Side-chain edits in a minibinder against a Terrabacter STAS domain protein

The target was a STAS domain-containing protein from Terrabacter.

Target sequence: MDAHISRGDGVVTVSLAGEIDTYTASEVRQTFDTLSVRADDEVVVDLGEVTFLDSTGIGAILSLHRRVTAAGGRLQLNCSGITLQLMRLMGIDQVIDVVPIAR

Starting binder: SEEEEEERIKEELRRGARDFIEFYLEQARKFGKSREEAVKIARRYILAYAKTVGESFLRRRNLAAYEYLKEIVAELREYVERLQ

Every structure and every verdict on binding here came from computation, and none from experiment.

The first mutant, Glu12Phe + Ser56Asp, scored far below the starting design, which served as the reference. In the binder's first helix, Glu12 had lain against target Thr22 and Ala25 and formed a salt bridge with Arg29. In its second helix, Ser56 had touched target Phe52 and hydrogen-bonded to Asp54. The mutant could not be placed with confidence. Losing the salt bridge or setting one carboxylate beside another could each have been responsible.

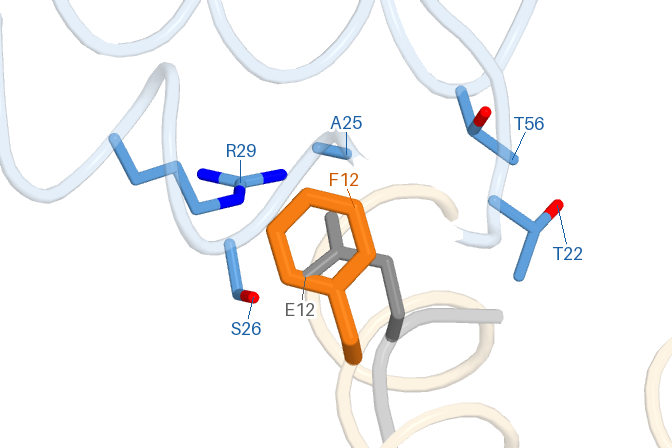
Glu12Phe overlaid on the reference pose near target Thr22, Ala25 and Arg29, with the old side chain gray, the new one orange and target residues blue. Only one of the repeated predictions is pictured each time, with dashes for its possible hydrogen bonds; some don't hold up in repeat predictions, and the text doesn't count them.

Ser56Gln, made alone, was predicted to be severely damaging, and no reliable pose emerged. Glutamine can donate hydrogen bonds as serine does, but it reaches much farther. The space beside target Phe52 and Asp54 probably suited only a short side chain.

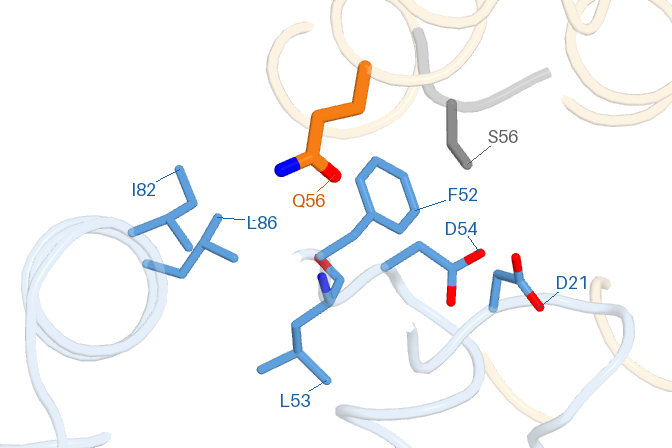
Ser56Gln with target Phe52, Leu53 and Asp54.

With Val53Ile, the binder was less likely to bind, by the model. Valine in the second helix had rested on target Ser55, whereas isoleucine met Thr56 instead. A new salt bridge between binder Glu22 and target Arg66 did not compensate. The extra methylene may have disturbed a close fit against the target helix.

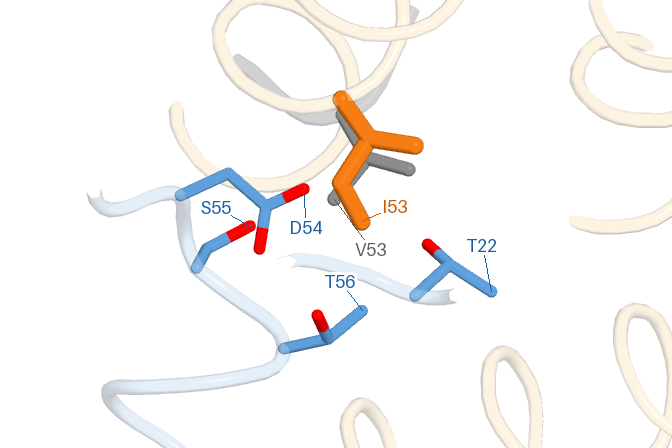
Val53Ile with target Asp54, Ser55 and Thr56.

Tyr49Asn also scored below the reference. The tyrosine, a turn earlier in the same helix, had packed against target Ser55. Asparagine kept that contact, added a hydrogen bond to it and touched Met90, but binder Thr52 lost its own bond to Ser55, and binder Glu12 shifted from target Thr22 to Ser26. Trading one hydrogen bond for another apparently did not repay the loss of a broad aromatic ring.

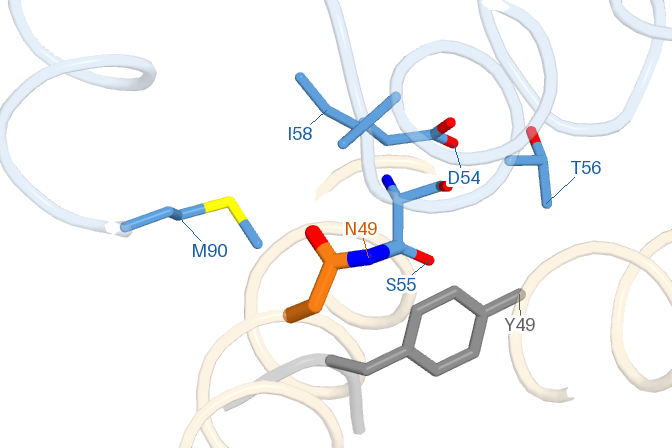
Tyr49Asn with target Ser55, Thr56 and Met90.

The pair Arg8His + Glu22Tyr was predicted to be tolerated, scoring about level with the reference. Both first-helix residues had only grazed the target. The histidine now hydrogen-bonded to target Ser26, the tyrosine lay against Arg66, and binder Phe23 reached target Ile96. These additions brought no net gain, and the edits were not kept.

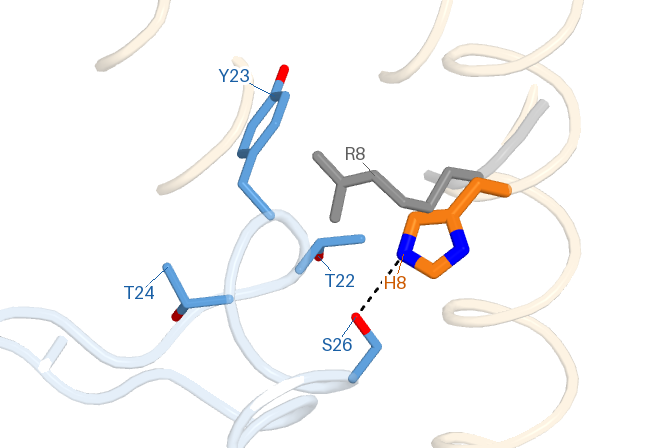
Arg8His with target Thr22, Tyr23 and Ser26.

Val53Asn + Arg60Ile left the binder much less likely to bind, by the model, and its position on the target became uncertain. Val53 had supplied a nonpolar contact with target Ser55. Arg60, late in the second helix, had formed salt bridges with target Glu19 and Asp21 while leaning on Tyr23. An amide in a close-packed spot and the removal of a well-paired charge were both plausible costs, but their shares could not be separated.

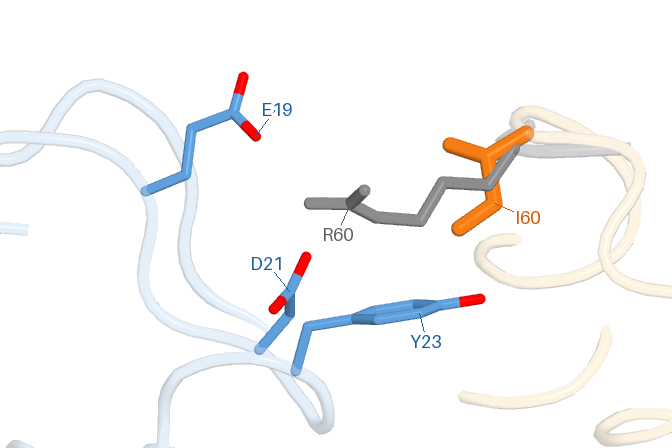
Arg60Ile overlaid on the reference pose with target Glu19, Asp21 and Tyr23.

Glu5Asp made no appreciable difference to the score. Near the binder's amino terminus, the glutamate had only brushed target Tyr23, and the shorter aspartate made no lasting contact. Although binder Phe23 picked up target Ile92, the result suggested that position 5 lay outside the working interface. The reference was unchanged.

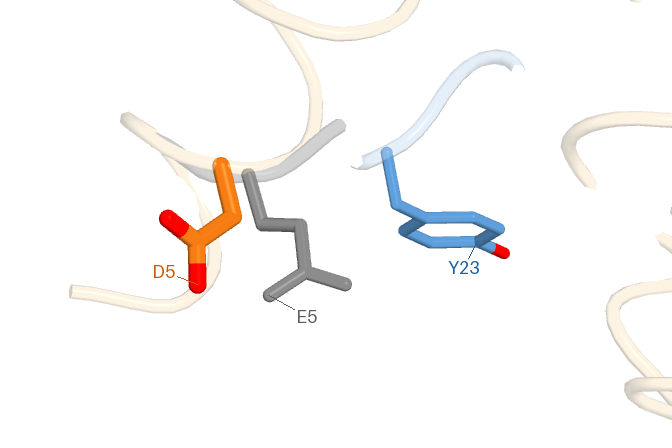
Glu5Asp with target Tyr23.

Arg60Leu was predicted to be damaging. Leucine preserved the packing on target Tyr23 but could not form the salt bridges to Glu19 and Asp21. Elsewhere, binder Val53 left target Ser55 and binder Phe23 gained Ile96. The acidic target loop seemed to need the arginine's charge as well as its hydrocarbon stem.

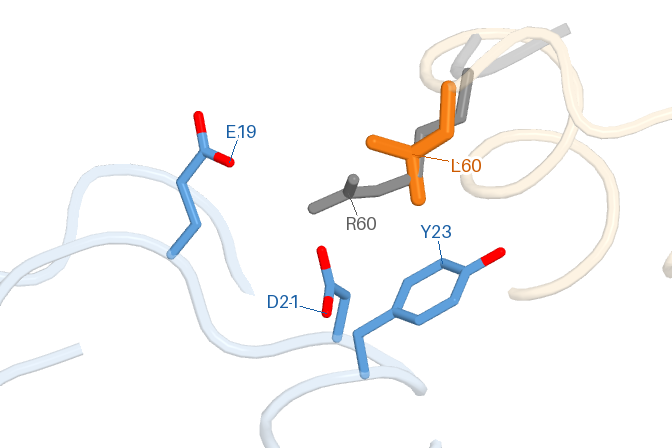
Arg60Leu with target Glu19, Asp21 and Tyr23.

Asn62Trp scored above the reference. In the loop after the binder's second helix, asparagine had hydrogen-bonded to target Tyr23, and tryptophan replaced that bond with packing on both Tyr23 and Asp21. Binder Arg60 moved its packing from Tyr23 to target Phe52, which binder Arg59 released. The broad indole probably helped by covering more of the target loop. This mutant became the reference.

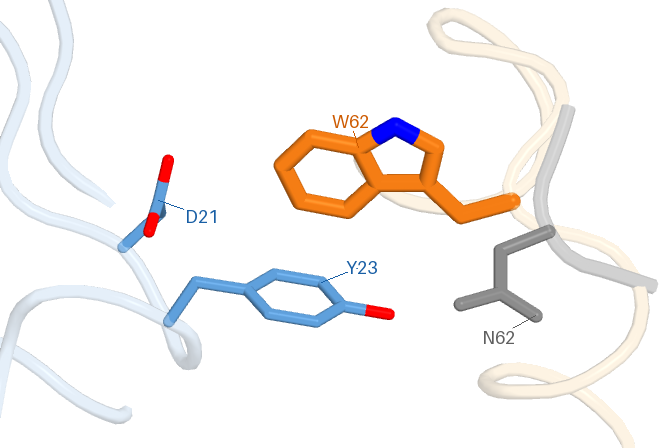
Asn62Trp with target Asp21 and Tyr23.

On that background, Tyr49Thr fell far below the reference in score and yielded no dependable complex. The tyrosine had been lying across target Ser55 and Thr56. Threonine is too short to span the same surface, and its branching is less comfortable in a helix. As with asparagine, the missing ring was a likely cause.

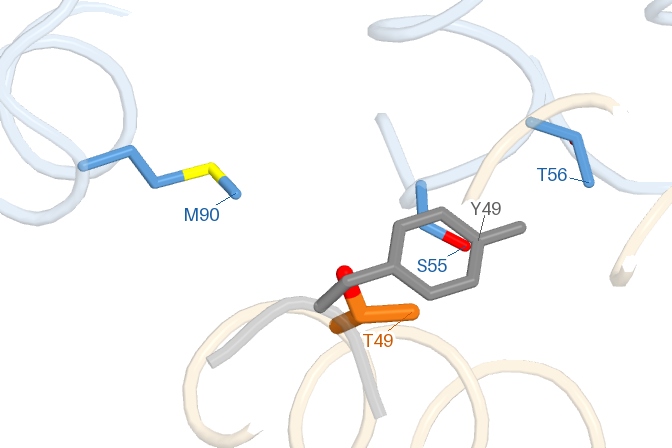
Tyr49Thr with target Ser55, Thr56 and Met90.

For Gly16His + Trp62Ile, the prediction was of heavy damage, with no settled binding mode. Gly16 in the first helix had sat just within reach of target Arg29 and Gly59, where a histidine ring may have found no room. Isoleucine also took away the indole that had covered target Asp21 and Tyr23. Neither edit was tested alone, so crowding at position 16 remained a conjecture.

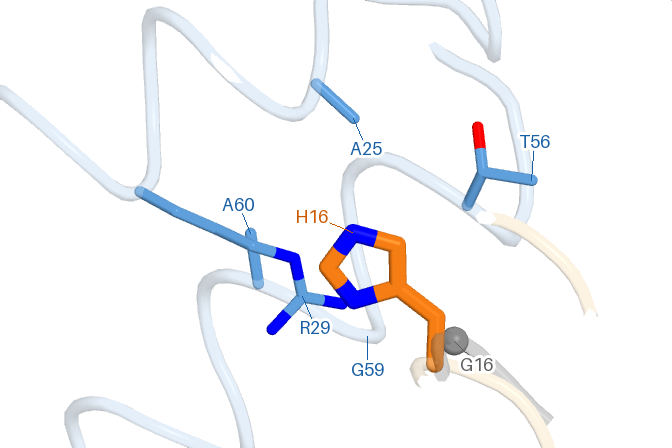
Gly16His overlaid on the reference pose with target Ala25, Arg29 and Gly59.

The mutant Asp19Ser + Phe57Tyr was much less likely to bind, by the model, and could not be positioned reliably. Asp19 in the first helix had paired with target Arg29 and lain against Gly59, while Phe57 in the second had packed on Thr22. Serine removed a charge, and tyrosine added a hydroxyl to a nonpolar contact. Either might have upset the fit.

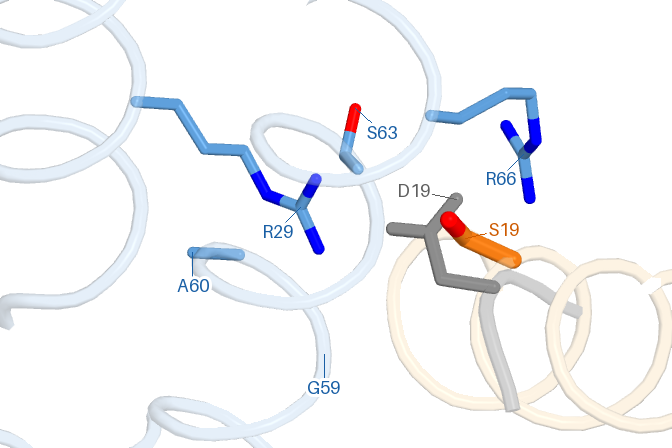
Asp19Ser overlaid on the reference pose with target Arg29, Gly59 and Arg66.

Thr52Val was predicted to be advantageous. This second-helix edit exchanged a hydroxyl for a methyl group with little change in shape. Threonine had hydrogen-bonded to target Ser55, whereas valine packed on Asp54, Ser55 and Leu86. Ser55 now bonded to the binder's backbone at Tyr49 and Val53, though Val53 stopped packing against it. The likely benefit was that the serine kept polar partners while the leucine gained a nonpolar neighbor. Val52 joined Trp62 in the new reference.

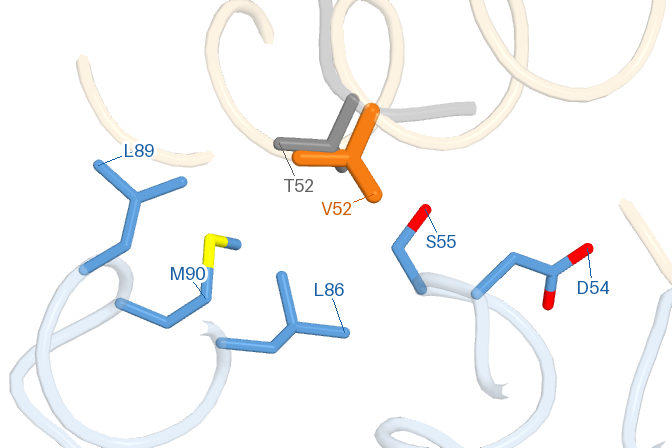
Thr52Val with target Asp54, Ser55, Leu86 and Met90.

Phe20Leu scored far below this reference and left the pose unresolved. From the middle of the first helix, the phenylalanine had reached target Ser55, Ile58, Gly59, Leu62 and Met90. Leucine is also hydrophobic, but it is smaller and not flat, and it probably could not fill this largely nonpolar hollow.

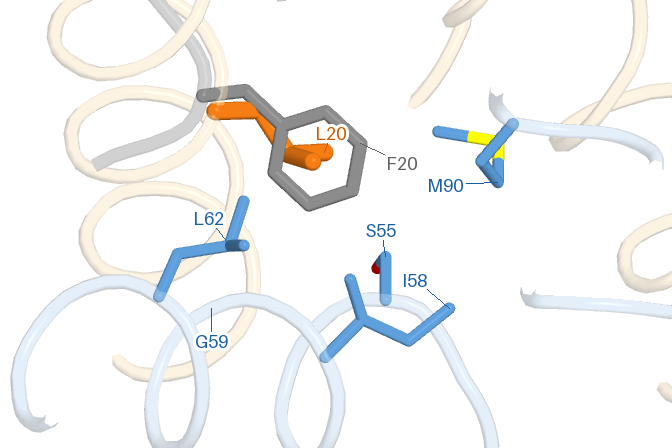
Phe20Leu with target Ser55, Ile58, Gly59, Leu62 and Met90.

By the model, Asp19Gln made binding much less likely, and no trustworthy arrangement was found. Glutamine is neutral and longer than aspartate, so it could not keep the salt bridge to target Arg29 and may have fitted poorly over Gly59. Losing Asp19 was therefore enough for a large predicted loss, which left the effect of the earlier Phe57Tyr edit unknown.

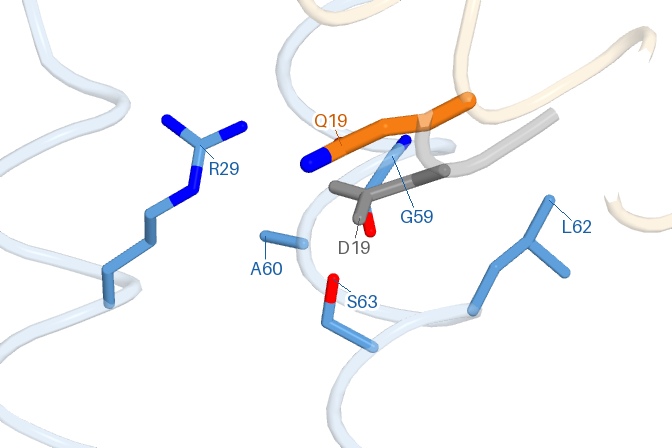
Asp19Gln with target Arg29, Gly59 and Ser63.

Glu12Ala was likewise predicted to be very damaging, without a confident placement. The glutamate had packed along target Thr22, Ala25 and Arg29 and paired with the arginine's charge. Alanine suits a helix but offers neither that reach nor that charge. Together with the results at position 19, this suggested that Arg29 needed both of its acidic partners.

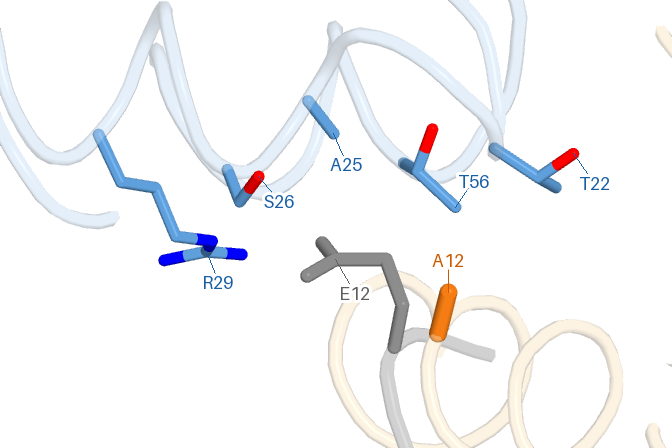
Glu12Ala with target Thr22, Ala25 and Arg29.

Tyr49Phe + Trp62Asp scored above the reference. Phenylalanine retained the tyrosine's packing on target Ser55 and Thr56 and its backbone bond to Ser55, so the phenolic hydroxyl appeared dispensable. Aspartate gave up the tryptophan's packing and restored a hydrogen bond to target Tyr23. Binder Phe57 and Arg60 now lay against Tyr23, and binder Arg59 took over from Arg60 on target Phe52. The gain could not be assigned to either edit, and both were carried into the reference.

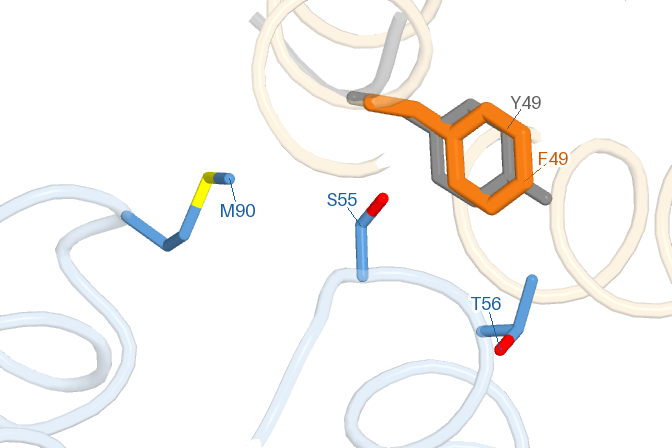
Tyr49Phe with target Ser55, Thr56 and Met90.

With Phe20Tyr, the score dropped far below the reference. The ring still touched target Ser55, Ile58 and Met90 but lost Gly59 and Leu62. Binder Arg8 gained hydrogen bonds to target Ser26 and the Tyr23 backbone, and binder Asp19 paired with target Arg66. However, binder Leu13, Glu22 and Phe23 lost their contacts with target Thr22, Arg66 and Ile96, respectively. The hollow probably could not accommodate the hydroxyl, and the first helix shifted in response.

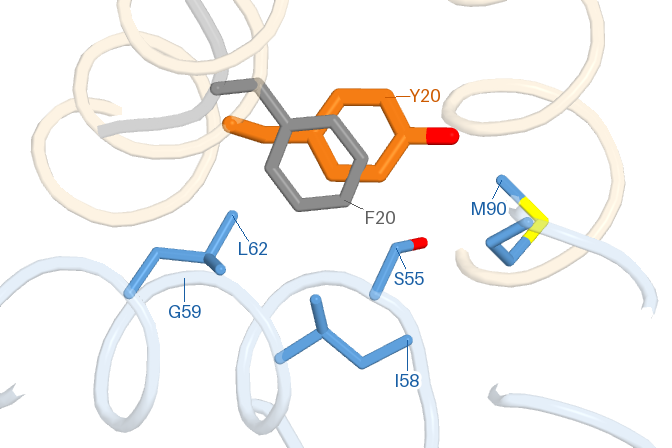
Phe20Tyr with target Ser55, Ile58, Gly59, Leu62 and Met90.

The best design overall differed from the start by Tyr49Phe + Thr52Val + Asn62Asp. It scored far above the starting binder, and its interface was predicted with confidence.

Final binder: SEEEEEERIKEELRRGARDFIEFYLEQARKFGKSREEAVKIARRYILAFAKVVGESFLRRRDLAAYEYLKEIVAELREYVERLQ

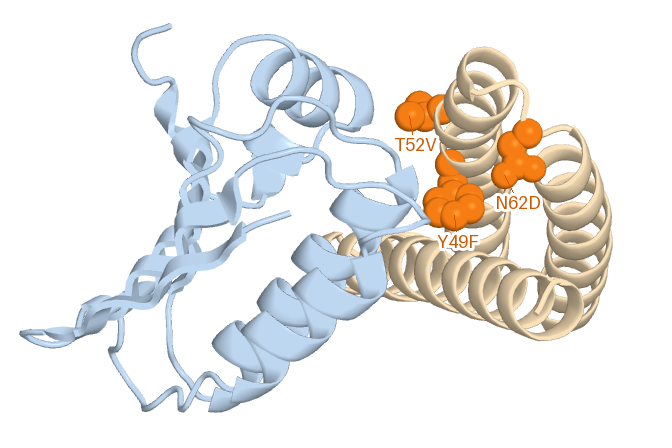
The final complex, with the target pale blue, the binder pale orange and the side chains that differ from the start shown as orange spheres.

For this target, the predictions favored a closely fitted nonpolar center with matched charges on either side. At the center, binder position 20 needed phenylalanine against target Ile58, Gly59, Leu62 and Met90, where both leucine and tyrosine fared badly. Around target Ser55, the preferred binder residues were an aromatic ring at 49, valine over threonine at 52 and valine over isoleucine at 53, with the backbone supplying hydrogen bonds. Binder position 56 did best with its small serine beside target Phe52 and Asp54.

On the flanks, the predictions favored binder Glu12 and Asp19 facing target Arg29, and binder Arg60 facing target Glu19 and Asp21. Binder position 62 could engage target Tyr23 through tryptophan packing or, alongside Phe49, an aspartate hydrogen bond, while the edits at binder positions 5, 8 and 22 mattered little. The changes to avoid, by the model, were neutralizing the paired charges, shrinking the aromatic residues at 20 and 49, and adding bulk at 20, 53 or 56.